Minibinder design against a Caballeronia sensor kinase/response regulator fusion protein

The target is a sensor kinase/response regulator fusion protein from Caballeronia.

Target sequence, possibly a single domain: MASVLLVDDDMGWLGSLGVAIAAEGYIVRTATDGEHALSLAKAAPPDVVVTDCAMPGLNGVGLIRVMLSEPKLAHIPVILISDSRRRPSVPCACFMSKPFPVLALLRQLKVVQRRRRAGKYSVLRAVATHFLRVR

Starting binder sequence: MSAEEELRAAFREVLELPFSTGRSLARSVLEKLEKLFRKIESRGGISPEDRREARRFFSRMVRLYSPFLPERERRRYRRYL

A model of the two together, with the target as the first chain:
Amino acid sequence: MASVLLVDDDMGWLGSLGVAIAAEGYIVRTATDGEHALSLAKAAPPDVVVTDCAMPGLNGVGLIRVMLSEPKLAHIPVILISDSRRRPSVPCACFMSKPFPVLALLRQLKVVQRRRRAGKYSVLRAVATHFLRVR
Amino acid sequence: MSAEEELRAAFREVLELPFSTGRSLARSVLEKLEKLFRKIESRGGISPEDRREARRFFSRMVRLYSPFLPERERRRYRRYL
């Protein structure tokens, strides 16, 4: 049973999304900021992280960067959610702008999970793509 | 198709709509499901087991989503808990 770490400072959004994700058979853990999310991920690495981009303290971009620097977390795919249509310059498995259909997020979770199980997710490809674009 | 399956299909229809807030998602889920559930309750020829399963599913959805609604709106759903 795959685990999802859901990170957002909006408690209502966390709750409502969490219910929908759990209904698909995922184990869901929630965090309201990036530092709490990082602590939970270090204690028990999730299969997928879904994080809001804008959060007080350690934000979604910062969380991704710290995860990339941690050997146990560097291979975990991250789905990044944002109120902005502008994509941040960090590697992520998927970027979704609000508003979005919850079913679209659920489909992306299935895609990301299938790629991870098949060994087709590559943090190295995401980093290489990011490095080329940022230069 | 069972009454529970009808409710699950209606829930999926809501998940196809775009949302930005948990409150608006919860509101849409419960409004859609309550409307359908009331039609199911008034339906003749439904087996007691099918009726029980549909009610159990709807009550579960009320428990899961109603906490994200304002108190005025939550009161509407208390009779299903």

All structures and binding outcomes here come from computation rather than measurement.

Versus the starting design, the G22E variant is predicted to be a far weaker binder. Gly22, in the binder's second helix, hydrogen bonds through its backbone to target Ser16, whereas the glutamate variant has no reliable bound pose. A backbone this close to the target probably leaves little room for a side chain. Gly22 stays.

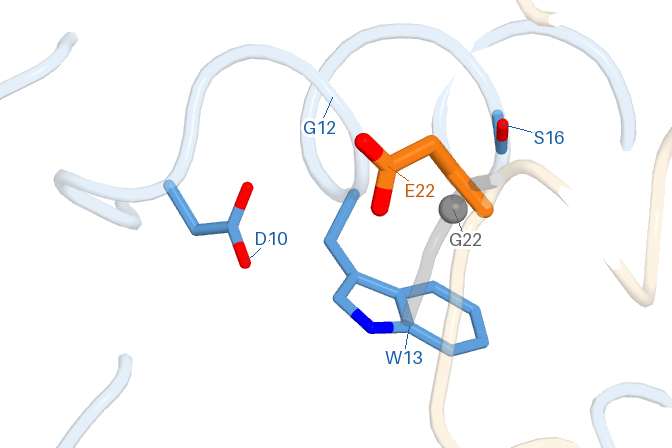
G22E beside target Asp10, Gly12, Trp13 and Ser16, with the old residue in gray, the new one in orange and the target's residues in blue. These views use one predicted model apiece and draw its polar contacts as dashes; the text goes by what most predictions agree on, which may be fewer bonds.

With T21S, predicted binding improves, and this variant becomes the incumbent, the design on which further substitutions are made. Binder position 21 lies in the loop before the second helix and only grazes target Trp13, as either threonine or serine. The substitution removes a methyl group and keeps the hydroxyl, but the contacts do not explain the gain.

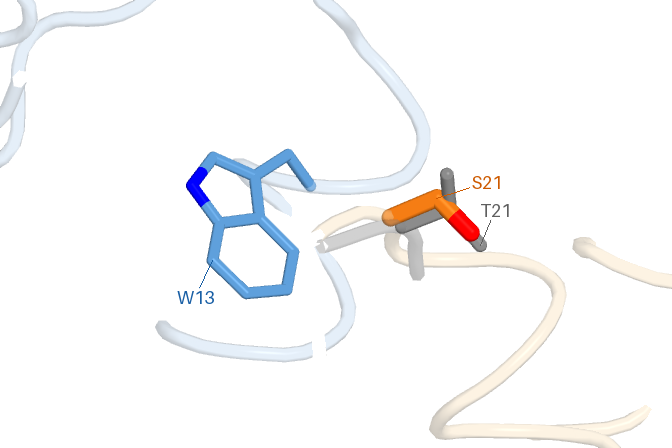
T21S beside target Trp13.

Under L17K/Y65F, modelled binding to the target is better, and both substitutions are carried forward. Binder loop residue 17 only skims target Phe100, Pro101 and Val102, before and after. In the binder's third helix, Tyr65 hydrogen bonds to the backbone of target Ser16 and rests against Ser16 and Val19, while Phe65 lies against Val19 and Ala20. Elsewhere, binder Phe11 gains contact with target Ala23 and binder Phe68 with target Ser16, and binder Gly22 loses its hydrogen bond. A ring without a hydroxyl may suit this nonpolar patch better, though neither substitution can be credited alone.

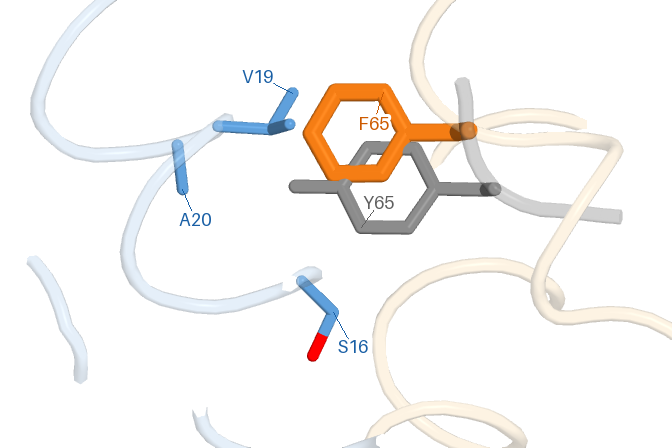
Y65F with target Ser16, Val19 and Ala20.

G22M is computed to bind far more weakly than the incumbent and is discarded. Binder Gly22 lightly touches target Gly12, Trp13 and Ser16, and with methionine the binder cannot be placed with confidence. Since an uncharged side chain fails as glutamate does, the likely problem is space.

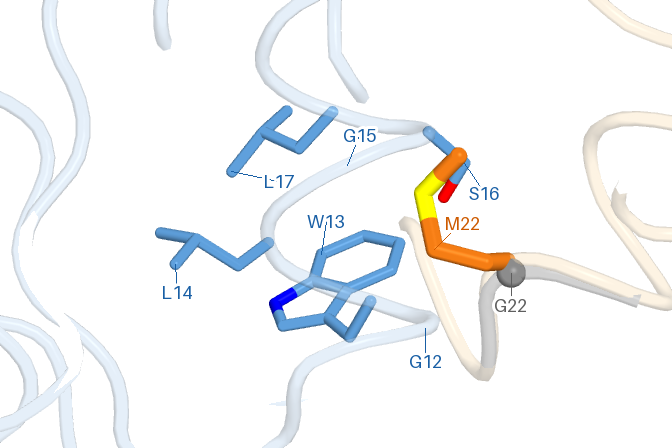
G22M laid onto the earlier design's pose, near target Gly12, Trp13 and Ser16.

The predicted binding outlook for L15Y is strongly negative. Leu15, in the binder's first helix, nestles against target Val102 and Leu103 and forms backbone-to-backbone hydrogen bonds with them. Tyrosine yields no dependable complex, perhaps because its larger, polar-tipped ring holds the two backbones apart. Leu15 is retained.

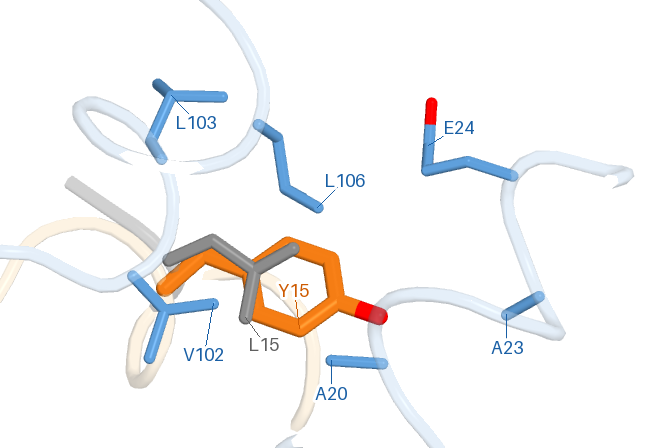
L15Y among target Ala20, Glu24, Val102, Leu103 and Leu106.

The binder with S20D/S21F is expected to underperform the incumbent by a wide margin, so both serines stay. In the binder's loop, Ser20 leans on target Pro99 and Ser21 brushes target Trp13; the variant's pose is uncertain. Either a charge beside the proline or a bulky ring beside the tryptophan could be responsible.

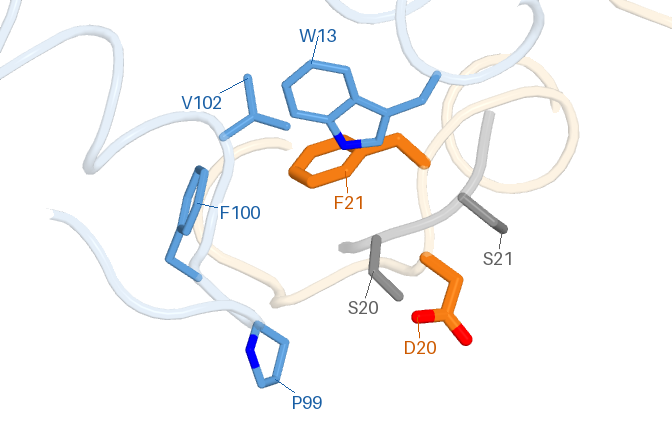
S20D/S21F near target Trp13, Pro99, Phe100 and Val102.

Versus the incumbent, the R12M variant is predicted to be much the weaker binder and is dropped. Arg12, in the binder's first helix, forms a salt bridge with target Glu24. Methionine is also long and flexible but has no charge, and the variant has no well-defined binding mode, which suggests that the charge pairing matters.

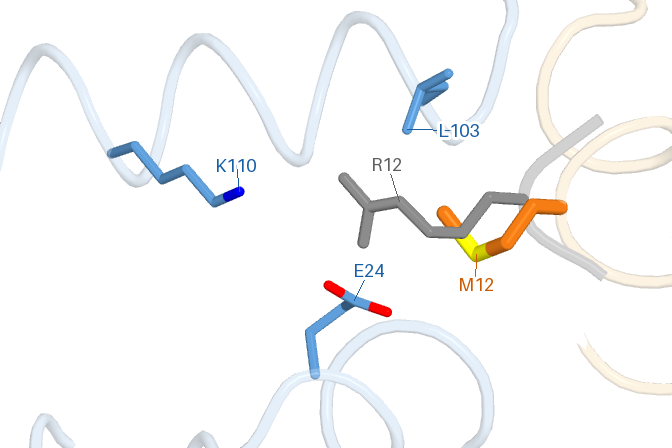
R12M with target Glu24, Leu103 and Lys110.

With D50E/F65Y, computed binding weakens, and the incumbent stands. Binder position 50, in the third helix, has no consistent contact with the target as either acid. Restoring binder Tyr65 shifts the ring's contacts from target Val19 and Ala20 to Ser16 and Val19. Binder Gly22 regains its hydrogen bond to target Ser16, but binder Phe11 loses target Ala23. This largely reverses the changes seen with L17K/Y65F and points to tyrosine as the likelier cause, without isolating it.

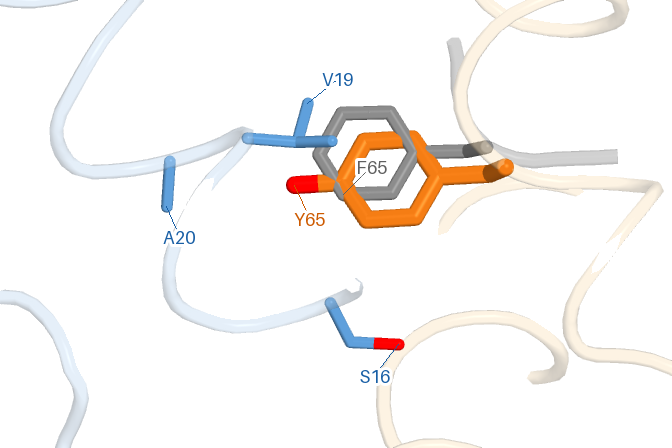
F65Y beside target Ser16, Val19 and Ala20.

Under L15F, modelled binding is far worse, and leucine again stays. The close fit of binder Leu15 against target Val102 and Leu103 gives way to a complex that cannot be reliably predicted. Phenylalanine lacks tyrosine's hydroxyl yet also fails, so the size or flat shape of the ring is a more plausible obstacle than polarity.

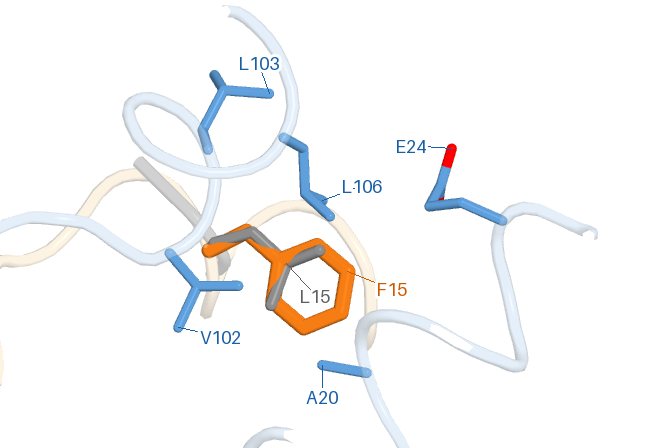
L15F among target Ala20, Glu24, Val102, Leu103 and Leu106.

L64M/F65L against the incumbent comes out far weaker in predicted binding and is not kept. Binder Leu64 and Phe65 both contact target Val19, with Phe65 also covering target Ala20. The replacements are still hydrophobic, yet no convincing pose emerges. Leucine may cover the patch less well than a ring, or the longer methionine may crowd it; the two effects cannot be separated.

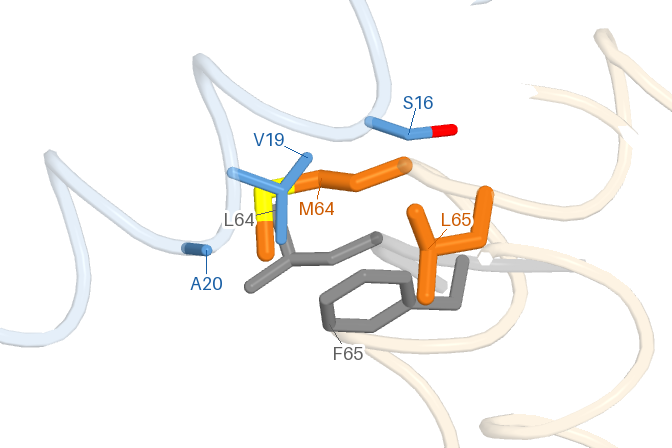
L64M/F65L with target Ser16, Val19 and Ala20.

For L25Q, the computed binding outlook is sharply negative. Leu25, in the binder's second helix, sits against both Ser16 and Val102 of the target, bridging two helices. Glutamine leaves the binder without a trustworthy placement, probably because its amide is costly to bury without hydrogen-bonding partners. Leu25 remains.

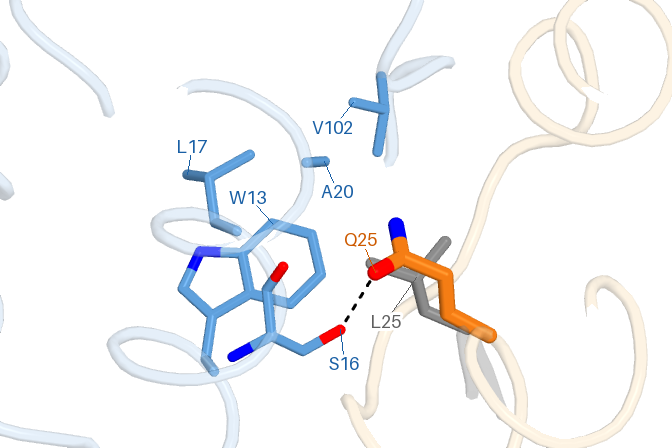
L25Q near target Trp13, Ser16, Leu17, Ala20 and Val102.

The binder with R12D is expected to fall far short of the incumbent and is set aside. The salt bridge from binder Arg12 to target Glu24 is no longer possible, and the bound arrangement is unresolved. Aspartate may repel the glutamate, but since neutral methionine also fails, losing arginine may be explanation enough.

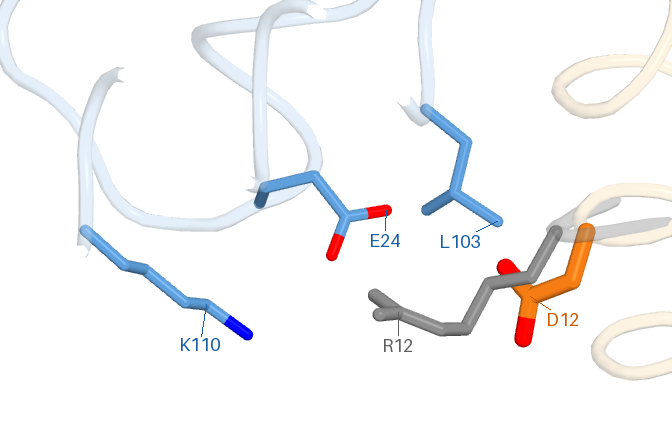
R12D with target Glu24, Leu103 and Lys110.

Versus the incumbent, the K17E/G22D variant is predicted to bind far more weakly, and neither substitution is kept. Binder Lys17 makes only glancing contact with target Phe100, Pro101 and Val102, as binder Gly22 does with target Gly12, Trp13 and Ser16. The variant has no credible pose. Crowding at position 22 would fit the results for glutamate and methionine, although the charge reversal at 17 may contribute.

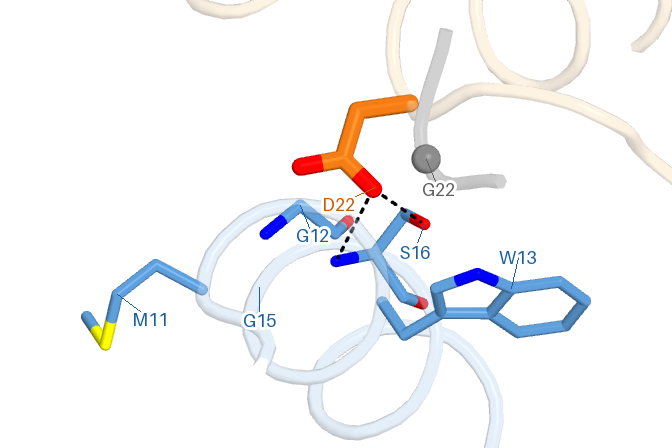
G22D beside target Met11, Gly12, Trp13, Gly15 and Ser16.

With L64A/F65Y, modelled binding holds about steady, and the incumbent is unchanged. Binder Ala64 still reaches target Val19, as leucine does. Binder Tyr65 keeps Val19 but trades target Ala20 for Ser16, hydrogen bonding to its backbone. Binder Leu15 picks up target Ala20 and binder Gly22 bonds to Ser16 again, while binder Phe11 loses target Ala23. Given the decline with D50E/F65Y, the smaller residue at 64 may be offsetting a cost of tyrosine.

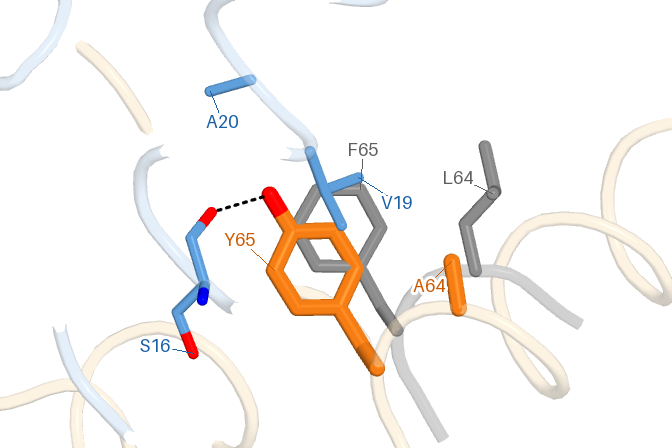
L64A/F65Y with target Ser16, Val19 and Ala20.

Under L64G, predicted binding to the target is far better, and the variant becomes the incumbent. Binder Leu64 presses against target Val19, which glycine scarcely reaches. In exchange, binder Met61 gains contact with target Ala23, binder Phe65 adds target Ser16, and binder Gly22 recovers its backbone hydrogen bond to that serine. The leucine may have acted as a spacer, so that removing it lets neighboring residues settle closer to the target helix. A side chain can touch the target and still be a net cost.

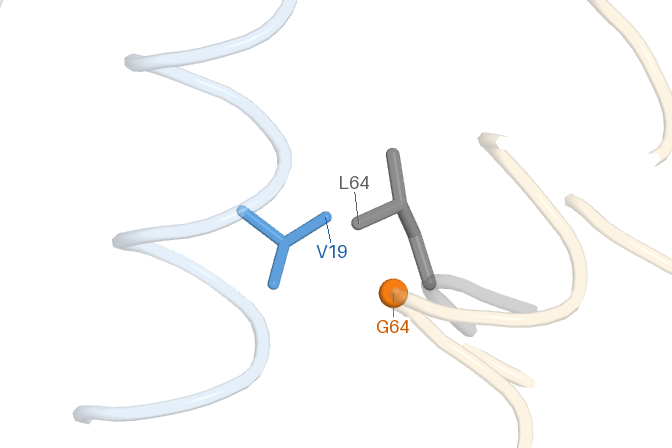
L64G beside target Val19.

P18G/S20Y, compared with the incumbent, is far weaker in computed binding and is rejected. Binder Pro18 fits against target Pro99, Phe100 and Pro101, and binder Ser20 against Pro99; with the substitutions, no pose can be assigned confidently. Glycine removes proline's contact surface and may loosen the loop, while tyrosine may be too large at position 20. Either could account for the loss.

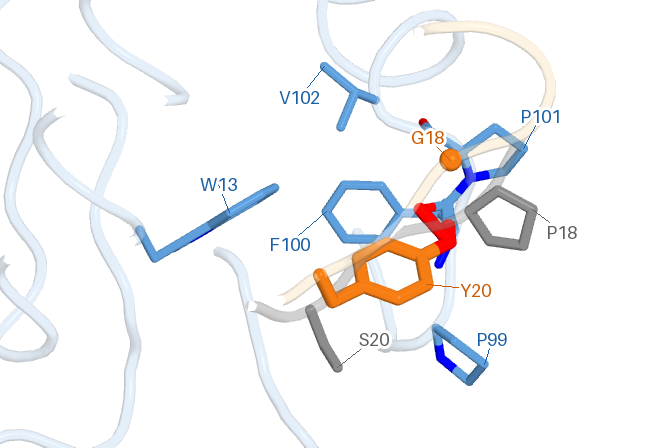
P18G/S20Y near target Trp13, Pro99, Phe100, Pro101 and Val102.

The best design overall carries L17K/T21S/L64G/Y65F. It is predicted to bind far better than the starting design, with a confidently modelled interface.

Final binder sequence: MSAEEELRAAFREVLEKPFSSGRSLARSVLEKLEKLFRKIESRGGISPEDRREARRFFSRMVRGFSPFLPERERRRYRRYL

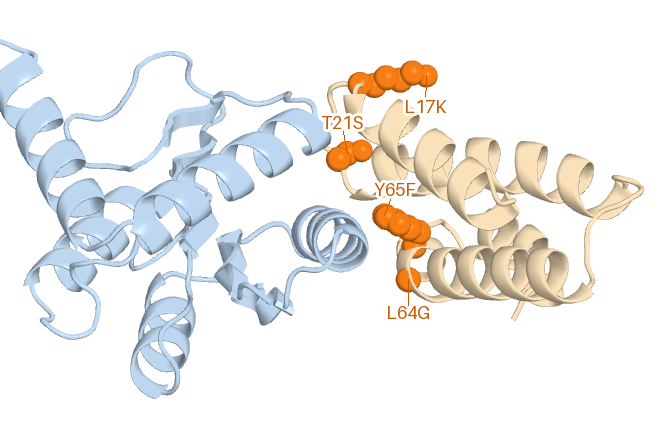
The final complex, with the target in pale blue, the binder in pale orange and the side chains that differ from the start as orange spheres.

The predictions favor a binder that fits closely against two parts of the target, the stretch from Pro99 to Leu103 and the helix running through Ser16 to Glu24. On the first, binder Leu15 supplies aliphatic packing and backbone hydrogen bonds, and binder Pro18 and Ser20 lie along the target's loop. Binder Phe19, never varied, bonds to the backbone of target Phe100 and contacts target Trp13. Nonpolar binder Leu25 spans the two regions.

Along the target helix, the predictions favor arginine at binder position 12 to pair with target Glu24, and glycine at binder positions 22 and 64, where space appears tight. Phenylalanine seems preferable at binder position 65, although it was only changed alongside other residues, and binder Phe11, Met61 and Phe68 extend the nonpolar contact. Serine is favored over threonine at binder position 21. The changes to avoid in the binder are side chains at 22, aromatic rings at 15, a polar residue at 25 and loss of the positive charge at 12. Paired substitutions also argue, less directly, against loosening or enlarging the loop at positions 18, 20 and 21.